Designing a minibinder against a Thermotogae flavodoxin

The target is a flavodoxin from Thermotogae, a member of a family of small flavin-binding electron carriers.

Target sequence: MKSILIYSTLTGNTKKVAESIKEVMPENTDFISIDEAKNIENFDDYDFITIGYWVDRGTADKKTLEVLKNIKNKKIAFFFTLGAYPDSEHAQKCVDRFEELMKNNNNEVLGHFHCQGKIDPRLAEKFKNLPPDHPHAMNEERKKRHAEAAKHPNDEDFQKAKDTFSKILSNI

Its site is rich in basic residues. Helices supply K62, H90, K93 and R97, the stretch R122, L123, K126 and F127, and the pair R142 and R145. Loops add R57, G58, D120, L130, H134, P135 and H136.

The binder is a helical protein of 76 residues that meets this site mainly through its fourth helix.

Starting binder: SEAADYGIEDPEDEEVFDRLKALSERILDEHEAGNPSSGEEIRELMAQIDKFSAPLPEEVFMYLMRYREDLKELLQ

The predicted pose of the binder on its target:
């Protein structure tokens, strides 16, 4: 079995998760960035494709979406990082959207993993500077959510990612 | 649609959401291609995003704020 792990990262969060998943992948797994993957026109030489991305505006980031056009008729697994809580409705919609993108190209999704990561520092700063009467002004609940996201990805996330992908690999 | 995914059910709000998204993507894409928009056009779009997004649910607000911040960086 020949596999490839492709990652797209904004601030390094997704890359850290990808590095952990690589530890449980077959030794000969190619490990490349999304920028390197742009040069691959078809994935015929790969039996299994793992795709890691960061959530941008409710879906995979733009660079990832472009590479996905070249992934057809493959067994895939995916993972992503996002600012929202991993058990939230938003996180589930992100899962569903990516699964649909894969099915549209006749890919088989074997599993996935996702966890929190720090929110975009520009957005964090924007929230801090909103006037007190703004509908989205910083409050105690939002402070807690932002603080929790900033703790991720962490060692527990890395272990869960490895466990998830070990299970996916055992069922291929 | 993305608007429906975030719970925007008012057709007028969905139309505005779609327009702001399309304008933002066009300006960002054209800037990357070497065809920058004027600072005035960028600032006007940022102001429209700020006004439209303020009363909307947090997920929609954050969605549009990413475009807003990307646009802001074009002014630097």

All structures and binding outcomes here are computational predictions, and none has been measured. Each round applies one or more swaps to the current lead, initially the starting binder, and is judged against it.

1. The first round swaps E to D at position 2, Y to E at position 63 and D to E at position 70. Binder E2 in helix 1 grazes target R57. In helix 4, Y63 rests against that arginine, and D70 forms salt bridges with target R57 and R122. The variant ranks lower and is set aside. It has no reliable modelled placement, so its contacts cannot be read. Losing the aromatic ring beside R57 may matter, but the swaps cannot be separated.

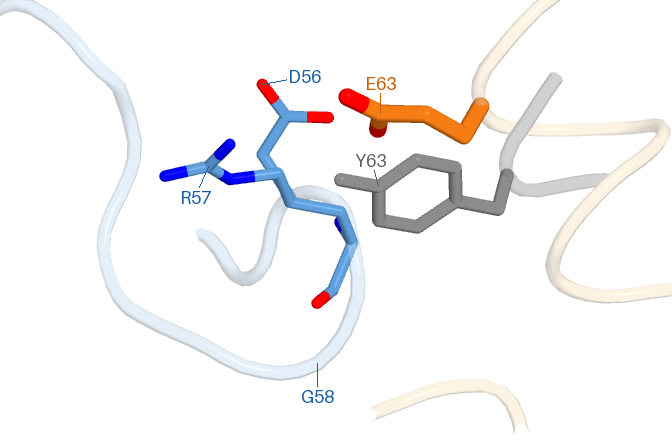
Y to E at binder position 63 near target D56, R57 and G58, with the old side chain gray, the new one orange and target residues blue. Here and below, any dashes link polar atoms that lie close in one sampled model; a bond that most other predictions lack is treated as absent in the text.

2. Next comes D to Q at position 5, in helix 1. The aspartate forms a salt bridge with target R97, and its backbone hydrogen-bonds to target K93. The swap is predicted to be neutral and is not kept. Glutamine only brushes these residues, while binder Y6 gains contact with R97. The salt bridge appears dispensable, as exposed ion pairs often are when water competes for them.

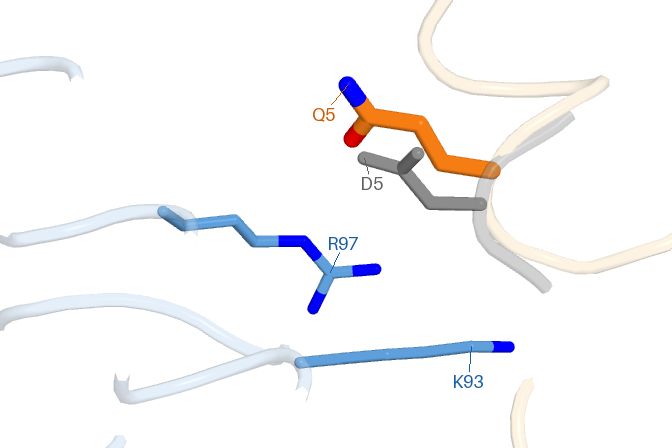
D to Q at binder position 5, with target K93 and R97.

3. In helix 4, the swap is F to Y at position 61, where the ring nestles among target F127, L130, H134 and H136. The ranking is about the same, and phenylalanine stays. Tyrosine meets the same partners, suggesting that the ring does the work and the hydroxyl adds little.

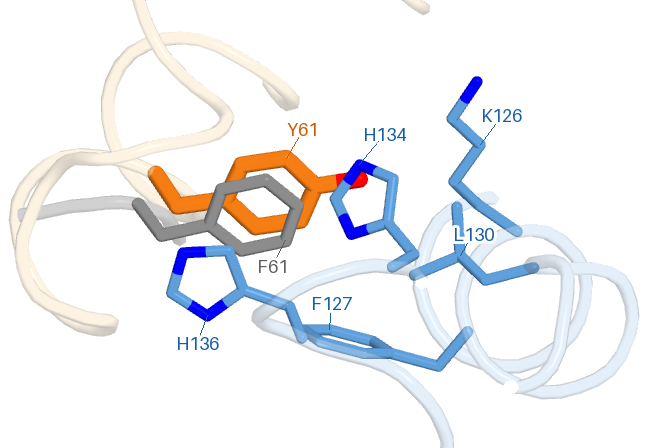
F to Y at binder position 61, among target K126, F127, L130, H134 and H136.

4. Two acids become amides: D to Q at position 29 and E to Q at position 69. Binder D29 in helix 2 pairs with target K62, while E69 in helix 4 lies against target R122 and hydrogen-bonds to it through the backbone. The pair is predicted to destabilize the complex and is dropped. Q29 finds no lasting partner. Q69 still touches R122, but the backbone bond is gone, as is the salt bridge from binder D70 to R122. New contacts from binder E59 to target H90 and binder R66 to target D56 apparently fail to compensate, though neither swap can be blamed alone.

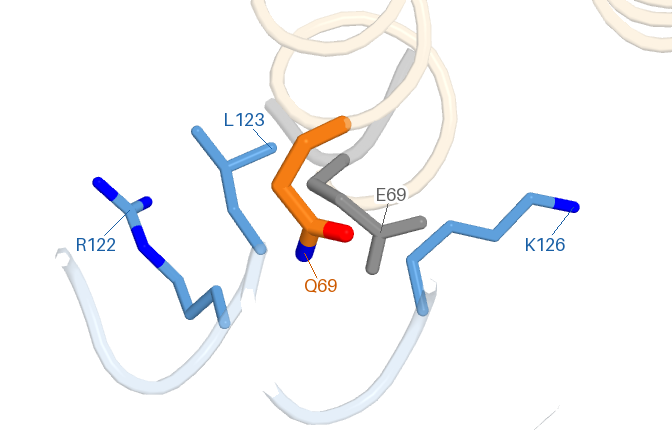
E to Q at binder position 69, with target R122, L123 and K126.

5. Position 61 is revisited with F to E, replacing the ring that sits among target F127, L130, H134 and H136. This is predicted to be strongly deleterious, and the current lead stands. No trustworthy binding arrangement emerges. A carboxylate probably cannot fill this largely nonpolar patch, and would pay heavily to shed its water there.

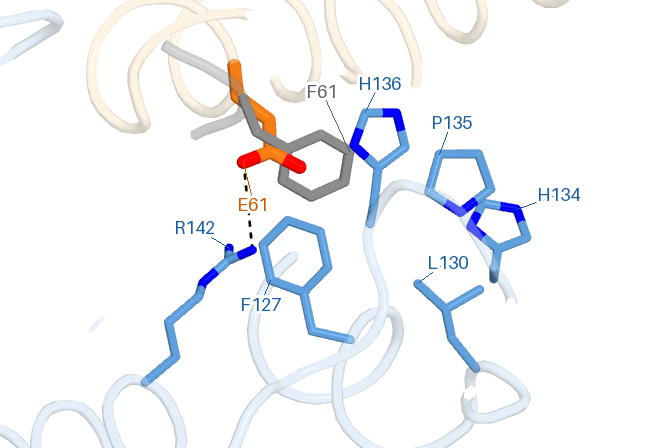
F to E at binder position 61, with target F127, L130, H134, P135, H136 and R142.

6. In the loop before helix 4, the round swaps P to S at position 57. The proline makes only glancing contact with target H136. The predicted effect is neutral, so proline remains. Serine is just as peripheral, which suggests that neither this side chain nor its rigidity is essential.

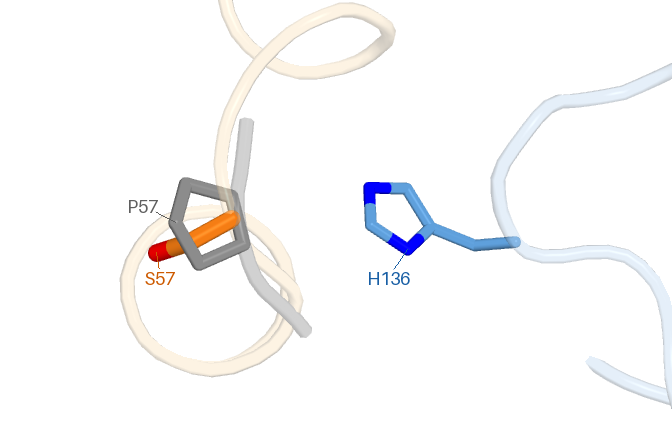
P to S at binder position 57, beside target H136.

7. This round combines D to Y at position 5, A to E at position 54 and F to W at position 61. Binder D5 engages target K93 and R97, the backbone of A54 in helix 3 bonds to target H136, and F61 occupies the patch around target F127. The variant ranks level with the current lead and is not adopted. Y5 lies against K93 and R97, and E54 keeps the backbone bond while reaching target H134 and P135. W61 retains the old partners and adds target K126, which binder M65 no longer touches. Binder E2 gains a salt bridge to R97. The patch seems to accommodate a larger ring, although gains and losses may cancel.

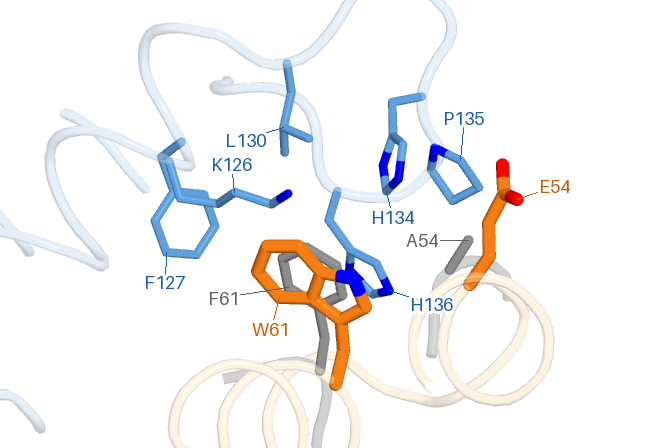
F to W at binder position 61 and A to E at position 54, with target K126, F127, L130, H134, P135 and H136.

8. Helix 4 receives E to S at position 58, R to W at position 66 and E to M at position 69. Binder E58 forms salt bridges with target R142 and R145. R66 pairs with target D56 and leans on target R57, and E69 holds target R122. Together the swaps are predicted to be deleterious, and they are discarded. S58 merely skims target H136. W66 contacts target R57, D120 and L123, M69 contacts R122 and L123 without the backbone bond, and binder Y6 gains a hydrogen bond to target R97. Losing the E58 salt bridges is a plausible cause, but it is not isolated.

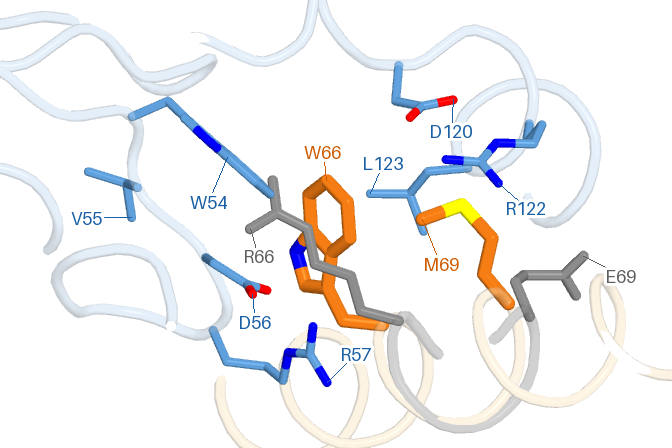
R to W at binder position 66 and E to M at position 69, with target D56, R57, D120, R122 and L123.

9. The charge is reversed with D to K at position 5, where the aspartate meets target K93 and R97. The ranking hardly moves, and aspartate is retained. Lysine makes only faint contact with R97, and binder E59 gains a hydrogen bond to target H90. With glutamine and lysine each tolerated alone, position 5 appears to contribute little.

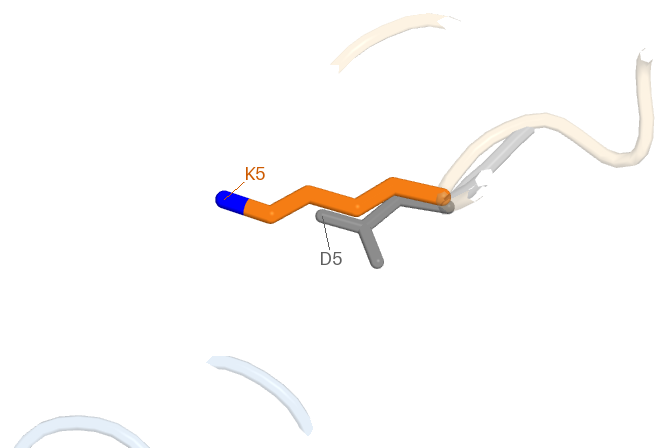
D to K at binder position 5, with the old binder laid onto the new pose and no target residue near enough to draw.

10. The swaps are D to E at position 50, M to I at position 62 and R to H at position 66. Binder D50 in helix 3 scarcely reaches target K126. In helix 4, M62 rests on target F127, and R66 engages target D56 and R57. The combination is predicted to stabilize the complex and becomes the current lead. The longer E50 forms a salt bridge with K126, and I62 keeps the F127 contact. H66 gives up the D56 salt bridge but touches R57 and target L123, which binder M65 now also meets. Better reach and one less positive charge facing a basic site could both help, though the credit cannot be divided.

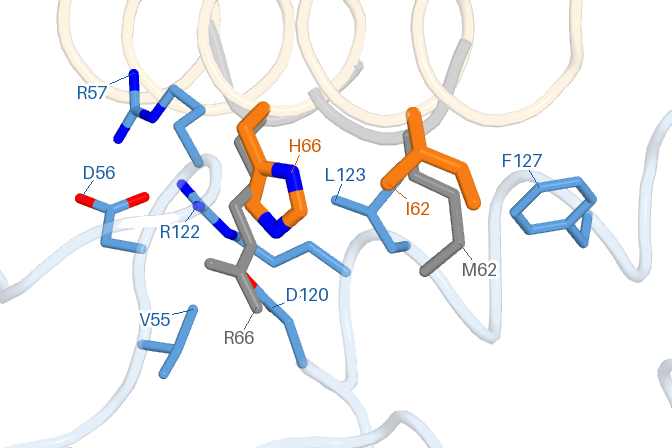
R to H at binder position 66 and M to I at position 62, with target D56, R57, D120, R122, L123 and F127.

11. Late in helix 4, the swap is E to I at position 73. The glutamate lies along target R122 and forms a salt bridge with it. Isoleucine ranks lower and is not kept. It preserves the contact but not the ion pair, so charge probably matters here.

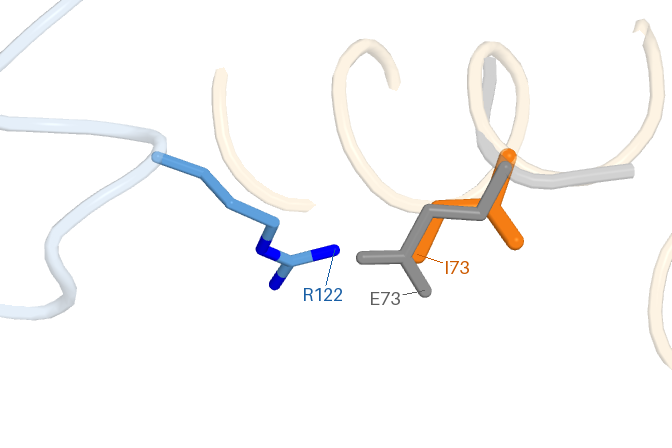
E to I at binder position 73, beside target R122.

12. This round pairs L to V at position 56 with E to R at position 58. The backbone of binder L56, in the loop, bonds to target H136, while E58 bridges target R142 and R145. The result is predicted to destabilize the complex, leaving the current lead in place. V56 keeps the backbone bond. R58 touches target F127, H136 and R142 but brings positive charge close to both arginines, and binder M65 loses target L123. Repulsion is the likeliest explanation, in keeping with round 8, although position 58 never changes alone.

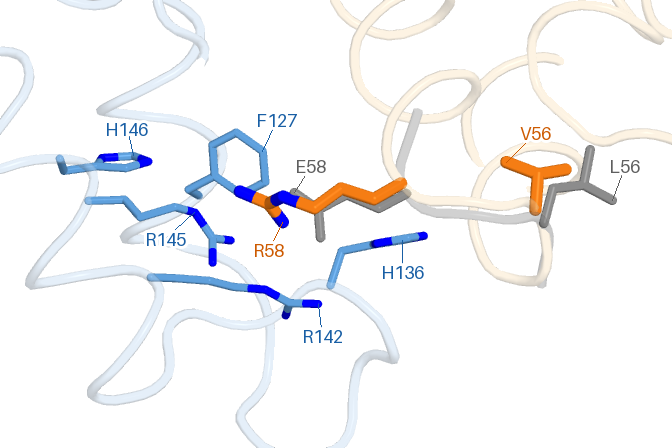
E to R at binder position 58 and L to V at position 56, with target F127, H136, R142, R145 and H146.

13. Helix 4 takes I to Y at position 62, Y to E at position 67 and E to F at position 69. These binder residues rest against target F127, R57 and R122, respectively, and E69 also supplies its backbone bond. The variant ranks far lower and is abandoned. Its placement is too uncertain to reveal contacts. The new rings might crowd the interface, or the missing ring beside R57 might be responsible.

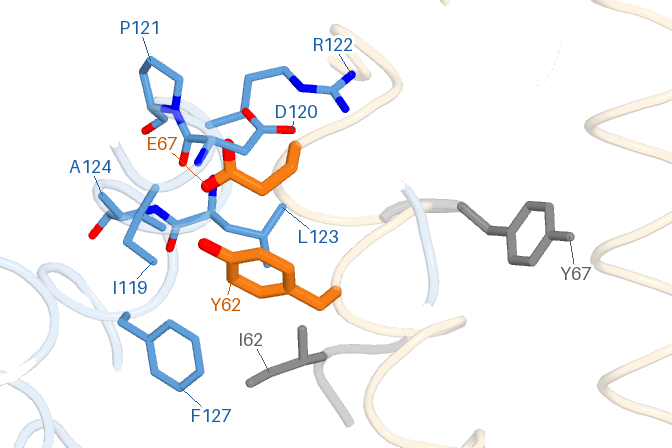
I to Y at binder position 62 and Y to E at position 67, with the variant laid onto the earlier design's pose near target D120, R122, L123 and F127.

14. The swap is E to L at position 69, where glutamate lies against target R122 and bonds to it through the backbone. It is predicted to be beneficial and joins the current lead. Leucine keeps both interactions and adds contact with target L123, so nonpolar fit appears more useful here than charge. The glutamine and methionine variants lacked the backbone bond, but they, like the phenylalanine variant, carried other swaps that prevent a clean comparison.

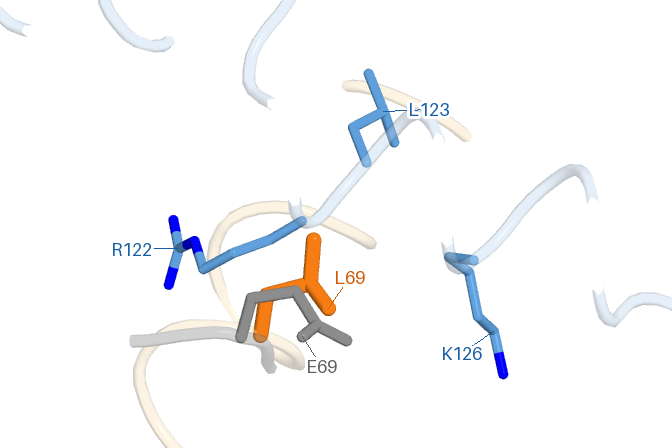
E to L at binder position 69, with target R122, L123 and K126.

15. In helix 4, the swaps are V to G at position 60 and Y to F at position 63. Binder V60 has no persistent target contact, and Y63 rests against target R57. The pair ranks higher and is carried forward. G60 likewise stays clear of the target, and F63 still lies against R57. The hydroxyl appears unnecessary, but the contacts do not explain the gain.

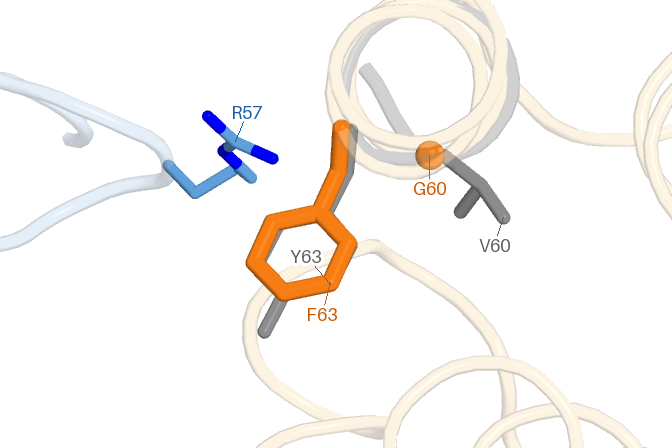
Y to F at binder position 63 and V to G at position 60, with target R57.

The best design overall carries E50, G60, I62, F63, H66 and L69, from rounds 10, 14 and 15. It ranks far higher than the starting binder, and its interface is predicted with confidence.

Final binder: SEAADYGIEDPEDEEVFDRLKALSERILDEHEAGNPSSGEEIRELMAQIEKFSAPLPEEGFIFLMHYRLDLKELLQ

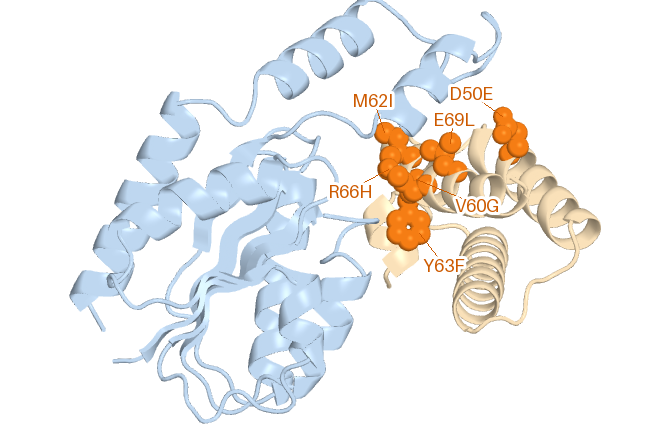
The whole final complex, with the target pale blue, the binder pale orange and side chains that differ from the start as orange spheres.

For this target, the predictions favor a nonpolar face on helix 4 bordered by acids. Binder position 61 calls for an aromatic ring against target F127, L130, H134 and H136, with F, Y and probably W all serving. Leucine at position 69 suits target R122 and L123, and I62 and M65 extend the nonpolar contact. Rings at positions 63 and 67 lie against target R57, as does H66, though none was tested alone.

Around this face, the predictions favor E73 for target R122 and, on evidence from combined swaps, E58 for R142 and R145, E50 for K126, D70 for R57 and R122, and D29 for K62. The backbone at binder positions 54 and 56 holds target H136, while positions 5 and 57 appear permissive. The clearest things to avoid are an acid at position 61 and a nonpolar replacement for E73. Less certainly, the predictions argue against losing or reversing the charge at position 58 and against exchanging the rings at 63 or 67 for glutamate.